Researcher: The target is an antibiotic biosynthesis monooxygenase from Chitinophaga.

Target sequence: MIRIVKLTMDPARSAEFEALFATRQEAIRHYPGCSHLELWKDRSHIGVYFTYSIWDGQDSLDDYRHSPLFADVWAAIKGWFTGKPEAWSLDDRTPHLP

Starting binder sequence: GESKYEKAFKEKYSDAEVKEYSDIIDKVVQDGLKSAENLGLPDSKVPELALDHLMYEAGFKSEEAMELMEKAVVEKAKEELANR

Predicted structure:
């Protein structure tokens, strides 16, 4: 299951957000059921970021969302938002040729 | 039964939108309850935690819809706690 999260935050906080992500990424990447994690930055809109992650299912993502790890990250960053976060849980529909 | 926030949404939004919003509200209230339990936090934190989950779950909605959803989340969280 692909999870995309768009975060829109104060441009003055961009360096702080990237520093926070760097300190947390290993713990999130290795959270049970997570198999991939990346951070993407919008080239044209300073302070706009996307997280791209892969989870083995909704239950594993929800276990992460209920964890102290998620709570700590969210508490640190939610005051920096200048727009509402957006998130998608997606199925990969890319054809895979035999 | 039909909740207060479901009635308010039905006056402004399609049946499909009302169902989506109601499902999100119910989910994030349960997320808030579960987060409080897992973190060892008091029940007084549940409405705030549910609102944090709403921000993470809702996707893009109009400012008016988000305001209604936030009110509904707080009301639903209080109802769930009162039934304990």
């Amino acid at each position: 299951m692909i999870r995309i999260v768009k975060l829109t935050m104060d441009p003055a906080r961009s360096a702080e957000f990237e520093a926070l992500f760097a300190t947390r990424q290993e713990a999130i990447r290795h959270y049970p059921g997570c198999s991939h994690l990346e951070l993407w930055k919008d080239r044209s809109h300073i302070g706009v970021y996307f997280t791209y992650s892969i989870w083995d299912g909704q239950d594993s993502l929800d276990d992460y969302r209920h964890s102290p790890l998620f709570a700590d990250v969210w508490a640190a960053i939610k005051g920096w938002f200048t727009g509402k976060p957006e998130a998608w849980s997606l199925d990969d529909r890319t054809p895979h040729l035999p | 039964g039909e909740s207060k926030y479901e009635k308010a949404f039905k006056e402004k939004y399609s049946d499909a939108e009302v169902k989506e919003y109601s499902d999100i509200i119910d989910k994030v209230v349960q997320d808030g309850l579960k987060s409080a339990e897992n973190l060892g936090l008091p029940d007084s934190k549940v409405p705030e935690l549910a609102l944090d989950h709403l921000m993470y779950e809702a996707g893009f909605k109009s400012e008016e819809a988000m305001e209604l959803m936030e009110k509904a989340v707080v009301e639903k969280a209080k109802e769930e706690l009162a039934n304990r």

Modeller: All structures and binding outcomes here are computational predictions, not measurements.

Researcher: Tell me plainly whether mutating the binder's Met55 to Lys helps or harms binding.

Modeller: It is predicted to harm it. Met55, in helix 3, rests against the target's Phe81 and Pro85. With Lys there, no reliable bound arrangement emerges, perhaps because this nonpolar patch offers nothing to offset a charge. The starting design remains the running best.

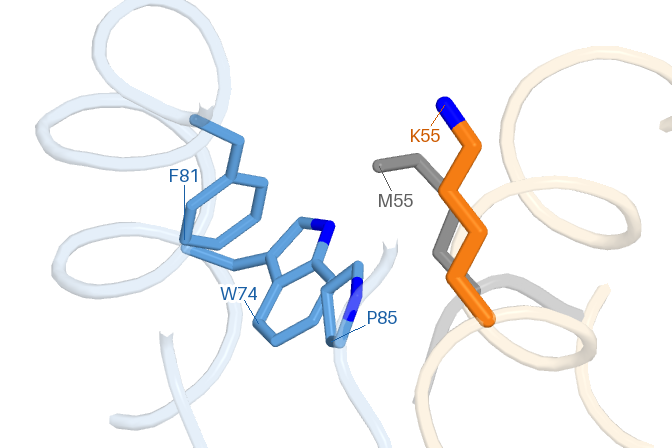
Met55 to Lys near target Trp74, Phe81 and Pro85, with the old side chain gray, the new one orange and the target's residues blue. Here and below, any dashes link polar atoms that lie close in one sampled model; the text follows the consensus of the predictions, so the two can differ.

Researcher: What is the expected effect of Lys27 to Asp, Leu39 to Val and Asp52 to Asn together?

Modeller: They are expected to diminish binding, so none is kept. In helix 2, Lys27 pairs with the target's Asp62 and Leu39 touches its Pro68 and Ala71, while Asp52 in helix 3 pairs with its Lys78. The new complex is uncertain. Losing both salt bridges could explain that, but the mutations cannot be judged separately.

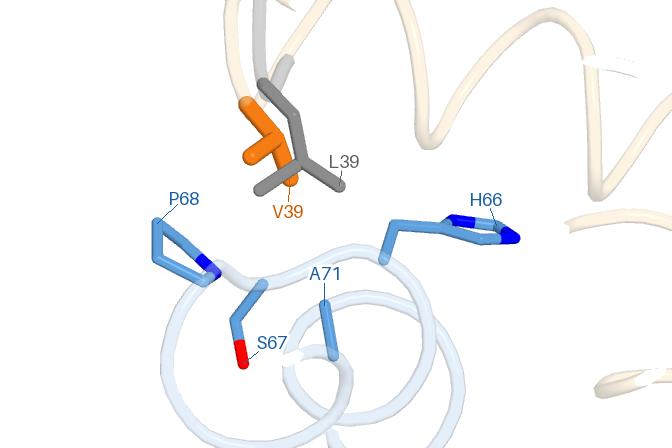
Leu39 to Val near target His66, Ser67, Pro68 and Ala71.

Researcher: Suppose Lys34 to Leu and His53 to Met were present. Would this be a poorer binder?

Modeller: Yes, a poorer one by prediction, and both are dropped. Lys34 lies against the target's His66, and His53 in helix 3 hydrogen-bonds to its Arg65 while contacting Phe70. The candidate has no dependable placement. Met cannot reproduce histidine's polar bonding, though either mutation may be responsible.

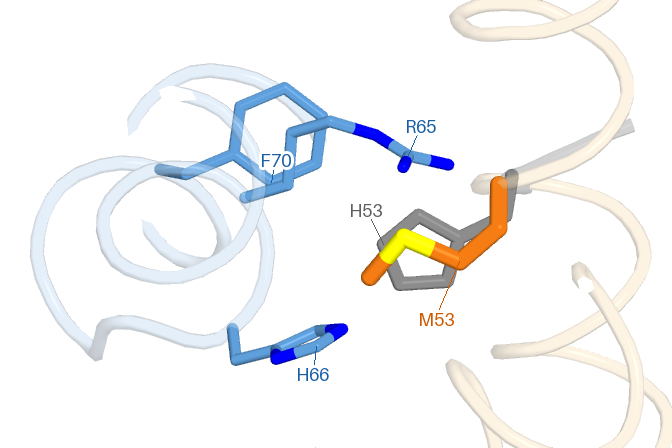
His53 to Met near target Arg65, His66 and Phe70.

Researcher: Does His53 to Trp alone help or harm?

Modeller: It harms predicted binding severely and is set aside. The fit of His53 against the target's Arg65 and Phe70 gives way to an unresolved complex. I infer that this spot suits a compact polar ring, and that Trp is too bulky or bonds in the wrong direction.

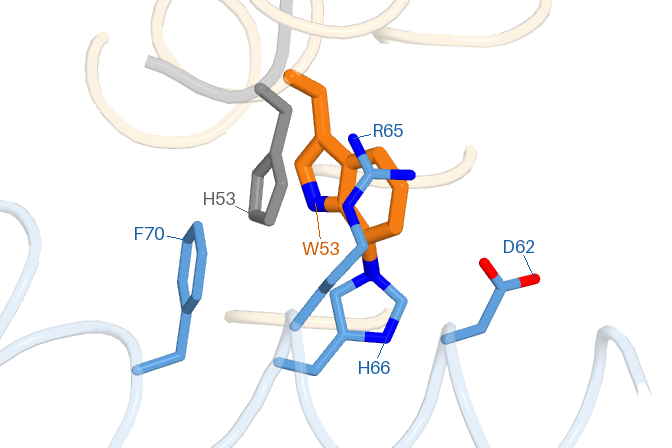
His53 to Trp near target Asp62, Arg65, His66 and Phe70.

Researcher: What should I expect from Lys34 to Tyr, Ser35 to Gln and Tyr56 to Asp?

Modeller: Greatly diminished binding in the prediction, so the starting design stands. Lys34 and, faintly, Ser35 meet the target's His66. Tyr56, in helix 3, spreads across the target's Arg3, Val5, Arg65, Phe70 and Trp74. No convincing complex forms. Asp would bring a charge into largely nonpolar surroundings, but the larger helix 2 residues could also interfere.

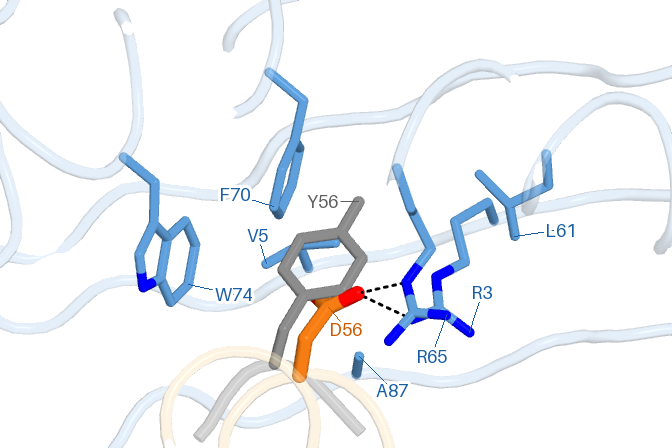
Tyr56 to Asp near target Arg3, Val5, Arg65, Phe70 and Trp74.

Researcher: With just Tyr56 to Gly, would the binder be poorer?

Modeller: No, it is predicted to be about as good as before, and Tyr stays. Gly gives up the ring's broad packing and the backbone hydrogen bond to the target's Arg3, and only grazes the surface. The binder's Glu57 gains a salt bridge to Arg3, which may compensate. A residue with many contacts is not necessarily indispensable.

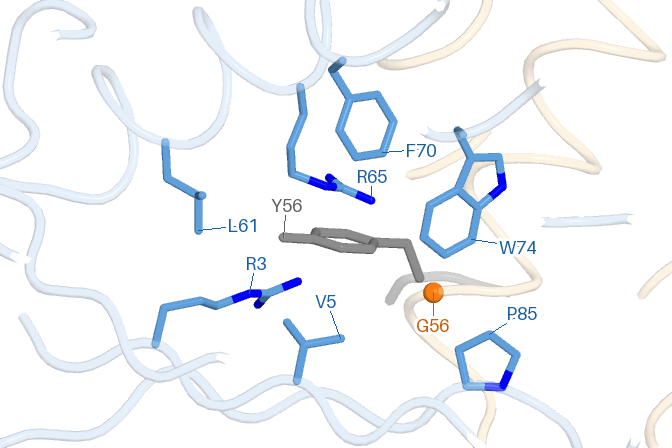
Tyr56 to Gly near target Arg3, Val5, Phe70, Trp74 and Pro85.

Researcher: Do Leu39 to Asn and Gly59 to His help or harm?

Modeller: They are predicted to help, and this candidate becomes the running best. Where Leu39 offered only packing, Asn hydrogen-bonds to the backbone of the target's His66 and still touches Pro68. Loop residue Gly59 hardly reached the target's Ala87. His59 bonds to that residue's backbone, lies against Glu86 and Trp88, and also hydrogen-bonds to Trp88.

The binder's Met55 loses contact with target Phe81, but the new bonds plausibly outweigh that, since exposed backbone groups welcome polar partners. Neither mutation can take sole credit.

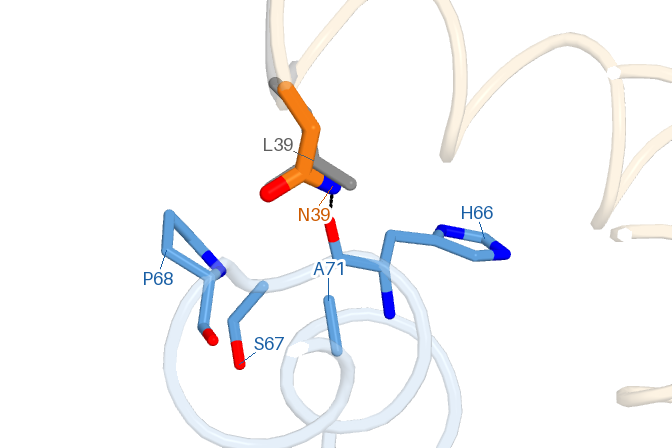
Leu39 to Asn near target His66, Ser67, Pro68 and Ala71.

Researcher: On that new background, what is the expected effect of His59 to Thr?

Modeller: It is expected to diminish binding, so His stays. Thr still touches the target's Glu86 and bonds to the Ala87 backbone, but it loses Trp88. The backbone-to-backbone bonds from binder residues 58 and 59 to Ala87 also disappear. The histidine ring seems to hold the loop against this target strand.

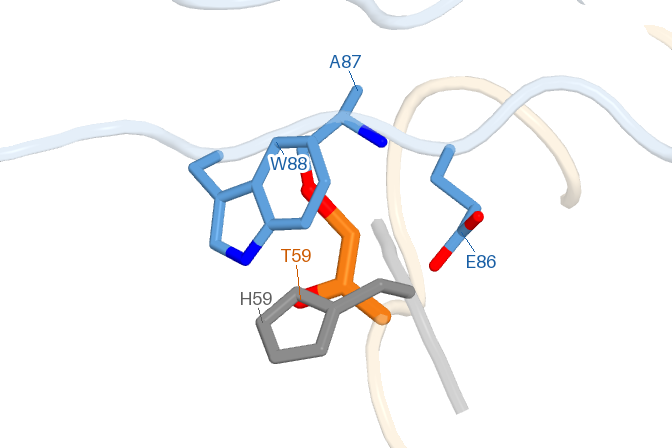
His59 to Thr near target Glu86, Ala87 and Trp88.

Researcher: Suppose Met55 to Trp were present. Would binding be poorer?

Modeller: No, it is predicted to be better, and Trp55 joins the running best. Met at this stage touches the target's Trp74 and Pro85, whereas Trp covers Lys84 and Pro85. A broad ring probably suits the proline and the lysine's hydrocarbon stem. The binder's Ser35 also gains a hydrogen bond to the target's Arg65 backbone, and its Glu70 comes against Lys84.

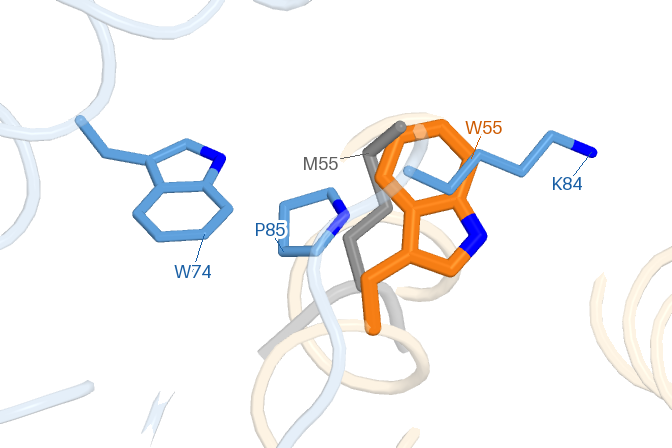
Met55 to Trp near target Trp74, Lys84 and Pro85.

Researcher: Plainly, do Asp31 to Gln, Ser35 to Asn and Glu57 to Phe help or harm?

Modeller: They do great harm to predicted binding and are discarded. All three original residues engage the target's Arg65, Asp31 and Glu57 through salt bridges and Ser35 through its backbone. The candidate cannot be placed with confidence, possibly because that arginine loses both acidic partners at once.

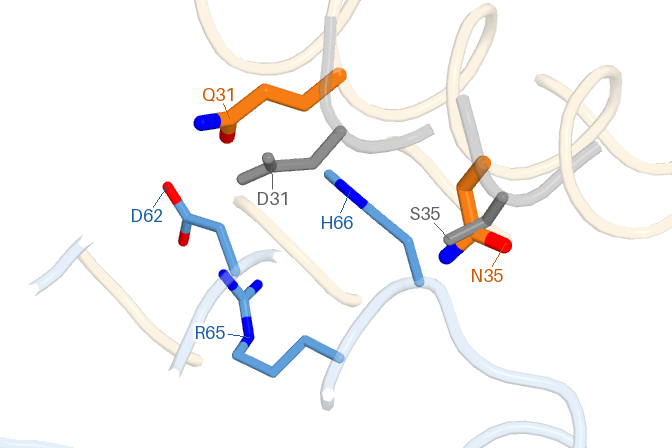
Asp31 to Gln and Ser35 to Asn near target Asp62, Arg65 and His66.

Researcher: What is the expected effect of Asn38 to His with Asn39 to Arg?

Modeller: Binding is expected to fall sharply, so both asparagines stay. Each reaches from helix 2 to hydrogen-bond with the backbone of the target's His66. With the replacements, the binding geometry is unresolved. Small amides may fit here where larger side chains cannot, though either mutation could dominate.

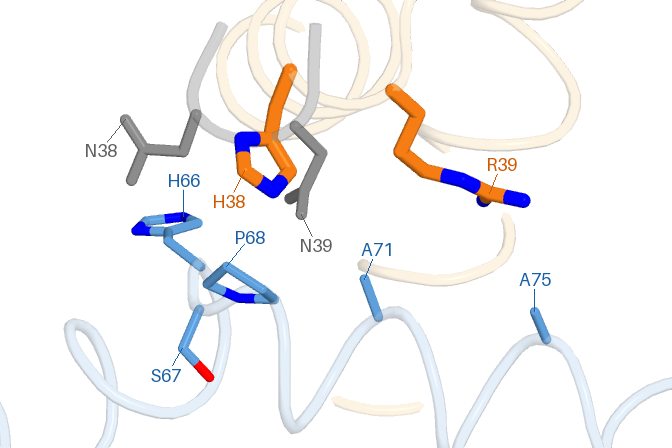
Asn38 to His and Asn39 to Arg near target His66, Ser67, Pro68 and Ala71.

Researcher: Would Tyr56 to Phe, Ala58 to Glu and Phe60 to Gln make a poorer binder?

Modeller: Yes, the prediction is poorer, and none is retained. Phe56 keeps the target's Val5, Phe70 and Trp74 but stops packing against its Arg3 and Arg65. In the loop, Glu58 loses alanine's backbone bond to target Ala87, and Gln60 merely brushes Trp88, where Phe had no lasting contact. His59 also loses a bond to Ala87, and Ser35 its bond to Arg65. Since Gly is tolerated at 56, I suspect the loop, without proof.

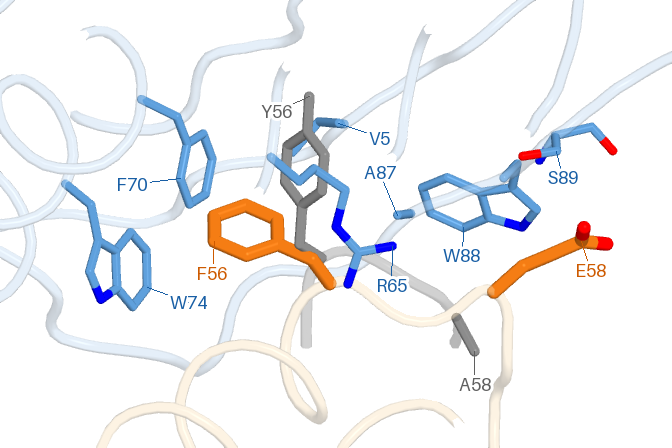
Tyr56 to Phe and Ala58 to Glu near target Val5, Phe70, Trp74, Ala87 and Trp88.

Researcher: Does Glu64 to Asp help or harm?

Modeller: It is predicted to harm, so Glu stays. Neither side chain at this helix 4 position holds a steady contact with the target. The distant bond from binder Ser35 to target Arg65 is lost, but the contacts do not really explain the result.

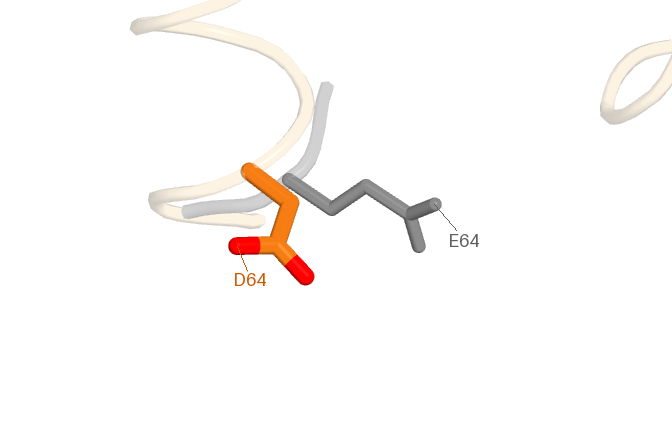
Glu64 to Asp, with no target residue close enough to be drawn.

Researcher: What would you expect from Glu48 to Tyr and Tyr56 to Leu?

Modeller: Essentially no effect on predicted binding, and the running best is unchanged. In helix 3, Tyr48 gives up glutamate's salt bridge to the target's Lys78. Leu56 covers less than Tyr but keeps the target's Phe70, Trp74 and the backbone bond to Arg3. Binder residues Ser35, His59 and Glu70 each lose an interaction too. The contacts leave it unclear why these losses cost so little.

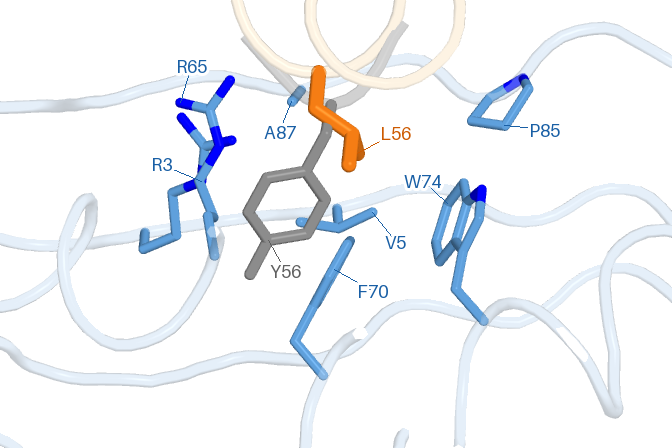
Tyr56 to Leu near target Arg3, Val5, Phe70 and Trp74.

Researcher: Suppose Ser35 to Thr, Glu57 to Leu and Met66 to Gln were present. Would the binder be poorer?

Modeller: Yes, it is modelled as poorer and is not carried forward. Thr35 loses serine's bond to the target's Arg65 backbone, and Leu57 only leans on that arginine where Glu paired with its charge. The binder's His53 loses a backbone bond to it as well. In helix 4, Gln66 scarcely reaches target Lys84, which Met lay against. Any of these losses could contribute.

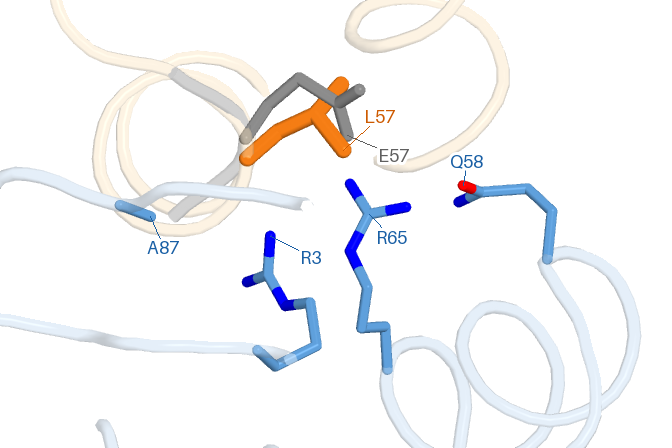
Glu57 to Leu near target Arg3, Gln58, Arg65 and Ala87.

Researcher: Does Glu57 to Tyr by itself help or harm?

Modeller: It harms predicted binding, so Glu stays. Tyr lies against the target's Arg65 and makes a backbone hydrogen bond to Arg3, but the salt bridge goes, along with the bond from binder Ser35. This single mutation suggests that packing cannot replace the negative charge here, consistent with the candidates carrying Leu and Phe.

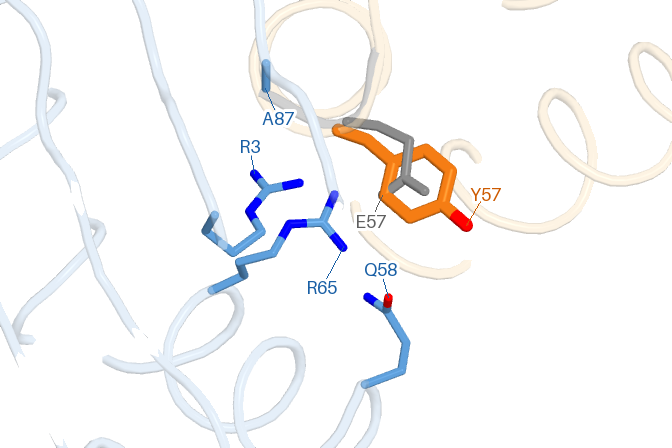
Glu57 to Tyr near target Arg3, Gln58, Arg65 and Ala87.

Researcher: What is the expected effect of Lys27 to Arg, Tyr56 to His and Glu70 to Pro?

Modeller: They are expected to diminish binding greatly, and all are dropped. Originally, Lys27 pairs with the target's Asp62, Tyr56 covers its Phe70 and Trp74, and Glu70 pairs with its Lys84. No trustworthy complex remains. Proline may disrupt helix 4, though the other mutations could contribute.

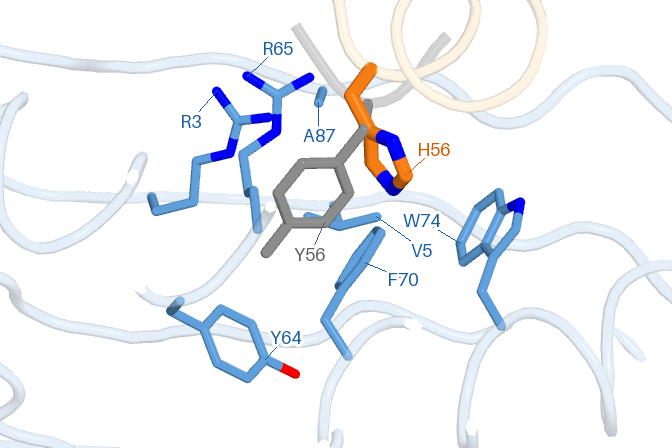
Tyr56 to His near target Arg3, Val5, Arg65, Phe70 and Trp74.

Researcher: Would Glu20 to Gln, Lys61 to Asp and Glu70 to Ala make a poorer binder?

Modeller: No, a better one by prediction, and this becomes the running best. Position 20 in helix 2 and position 61 in the loop have no persistent target contact before or after, and Ala70 gives up the salt bridge to target Lys84. The contacts do not explain the gain. Altered charge distribution or helix stability might, but no one mutation can be credited.

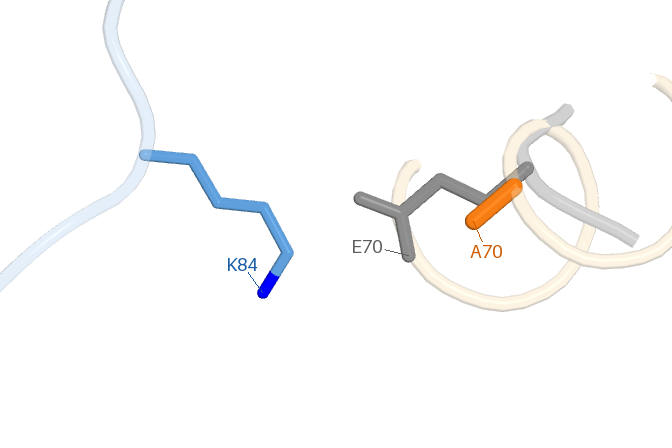
Glu70 to Ala near target Lys84.

Researcher: Do Lys27 to Trp, His53 to Asn and Ala58 to Leu help or harm?

Modeller: They are predicted to do severe harm and are not kept. Lys27 pairs with the target's Asp62, His53 bonds to its Arg65, and Ala58 makes a backbone bond to its Ala87. The candidate finds no reliable position on the target. Disturbing three separate attachments may be too much, but their shares are unknown.

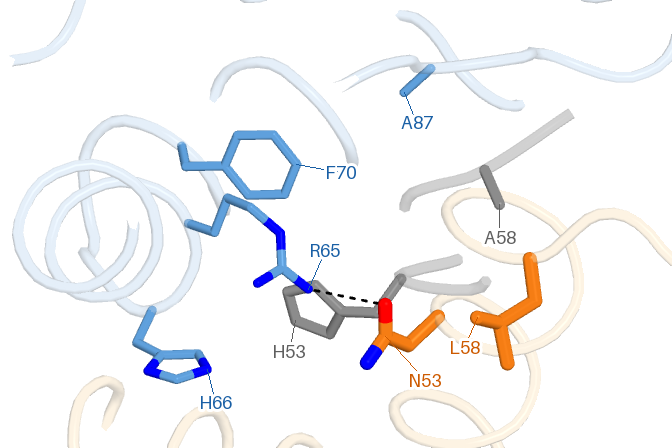
His53 to Asn and Ala58 to Leu near target Arg65, His66, Phe70 and Ala87.

Researcher: Which design is best overall?

Modeller: The one carrying Glu20 to Gln, Leu39 to Asn, Met55 to Trp, Gly59 to His, Lys61 to Asp and Glu70 to Ala. It is predicted to bind far better than the starting design, with a confidently modelled interface.

Final binder sequence: GESKYEKAFKEKYSDAEVKQYSDIIDKVVQDGLKSAENNGLPDSKVPELALDHLWYEAHFDSEEAMELMAKAVVEKAKEELANR

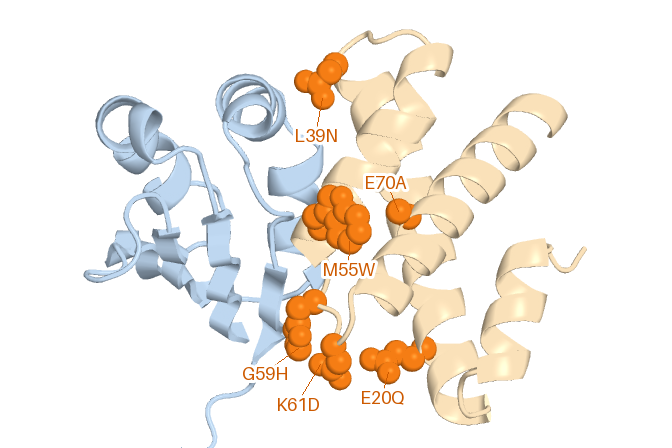
The whole final complex, with the target pale blue, the binder pale orange and the side chains that differ from the start as orange spheres.

Researcher: What does this target want from a binder?

Modeller: The predictions favor a polar network around the target's Arg65 and His66, with acidic side chains at binder positions 31 and 57, His at 53, and small hydrogen-bonding residues at 35, 38 and 39. They also favor a broad aromatic at 55 against the target's Lys84 and Pro85, and His at 59, with Ala58 beside it, along the strand from Glu86 to Trp88.

Binder Lys27 and Asp52 supply matching charges for target Asp62 and Lys78, though neither is changed alone. Position 56 tolerates smaller nonpolar residues, and the salt bridges from 48 and 70 appear dispensable. The predictions argue against Lys at 55, Trp at 53, Thr at 59, Asp at 64 and losing the charge at 57. Less certainly, they discourage enlarging 38, 39 or 58, or placing Asp or His at 56.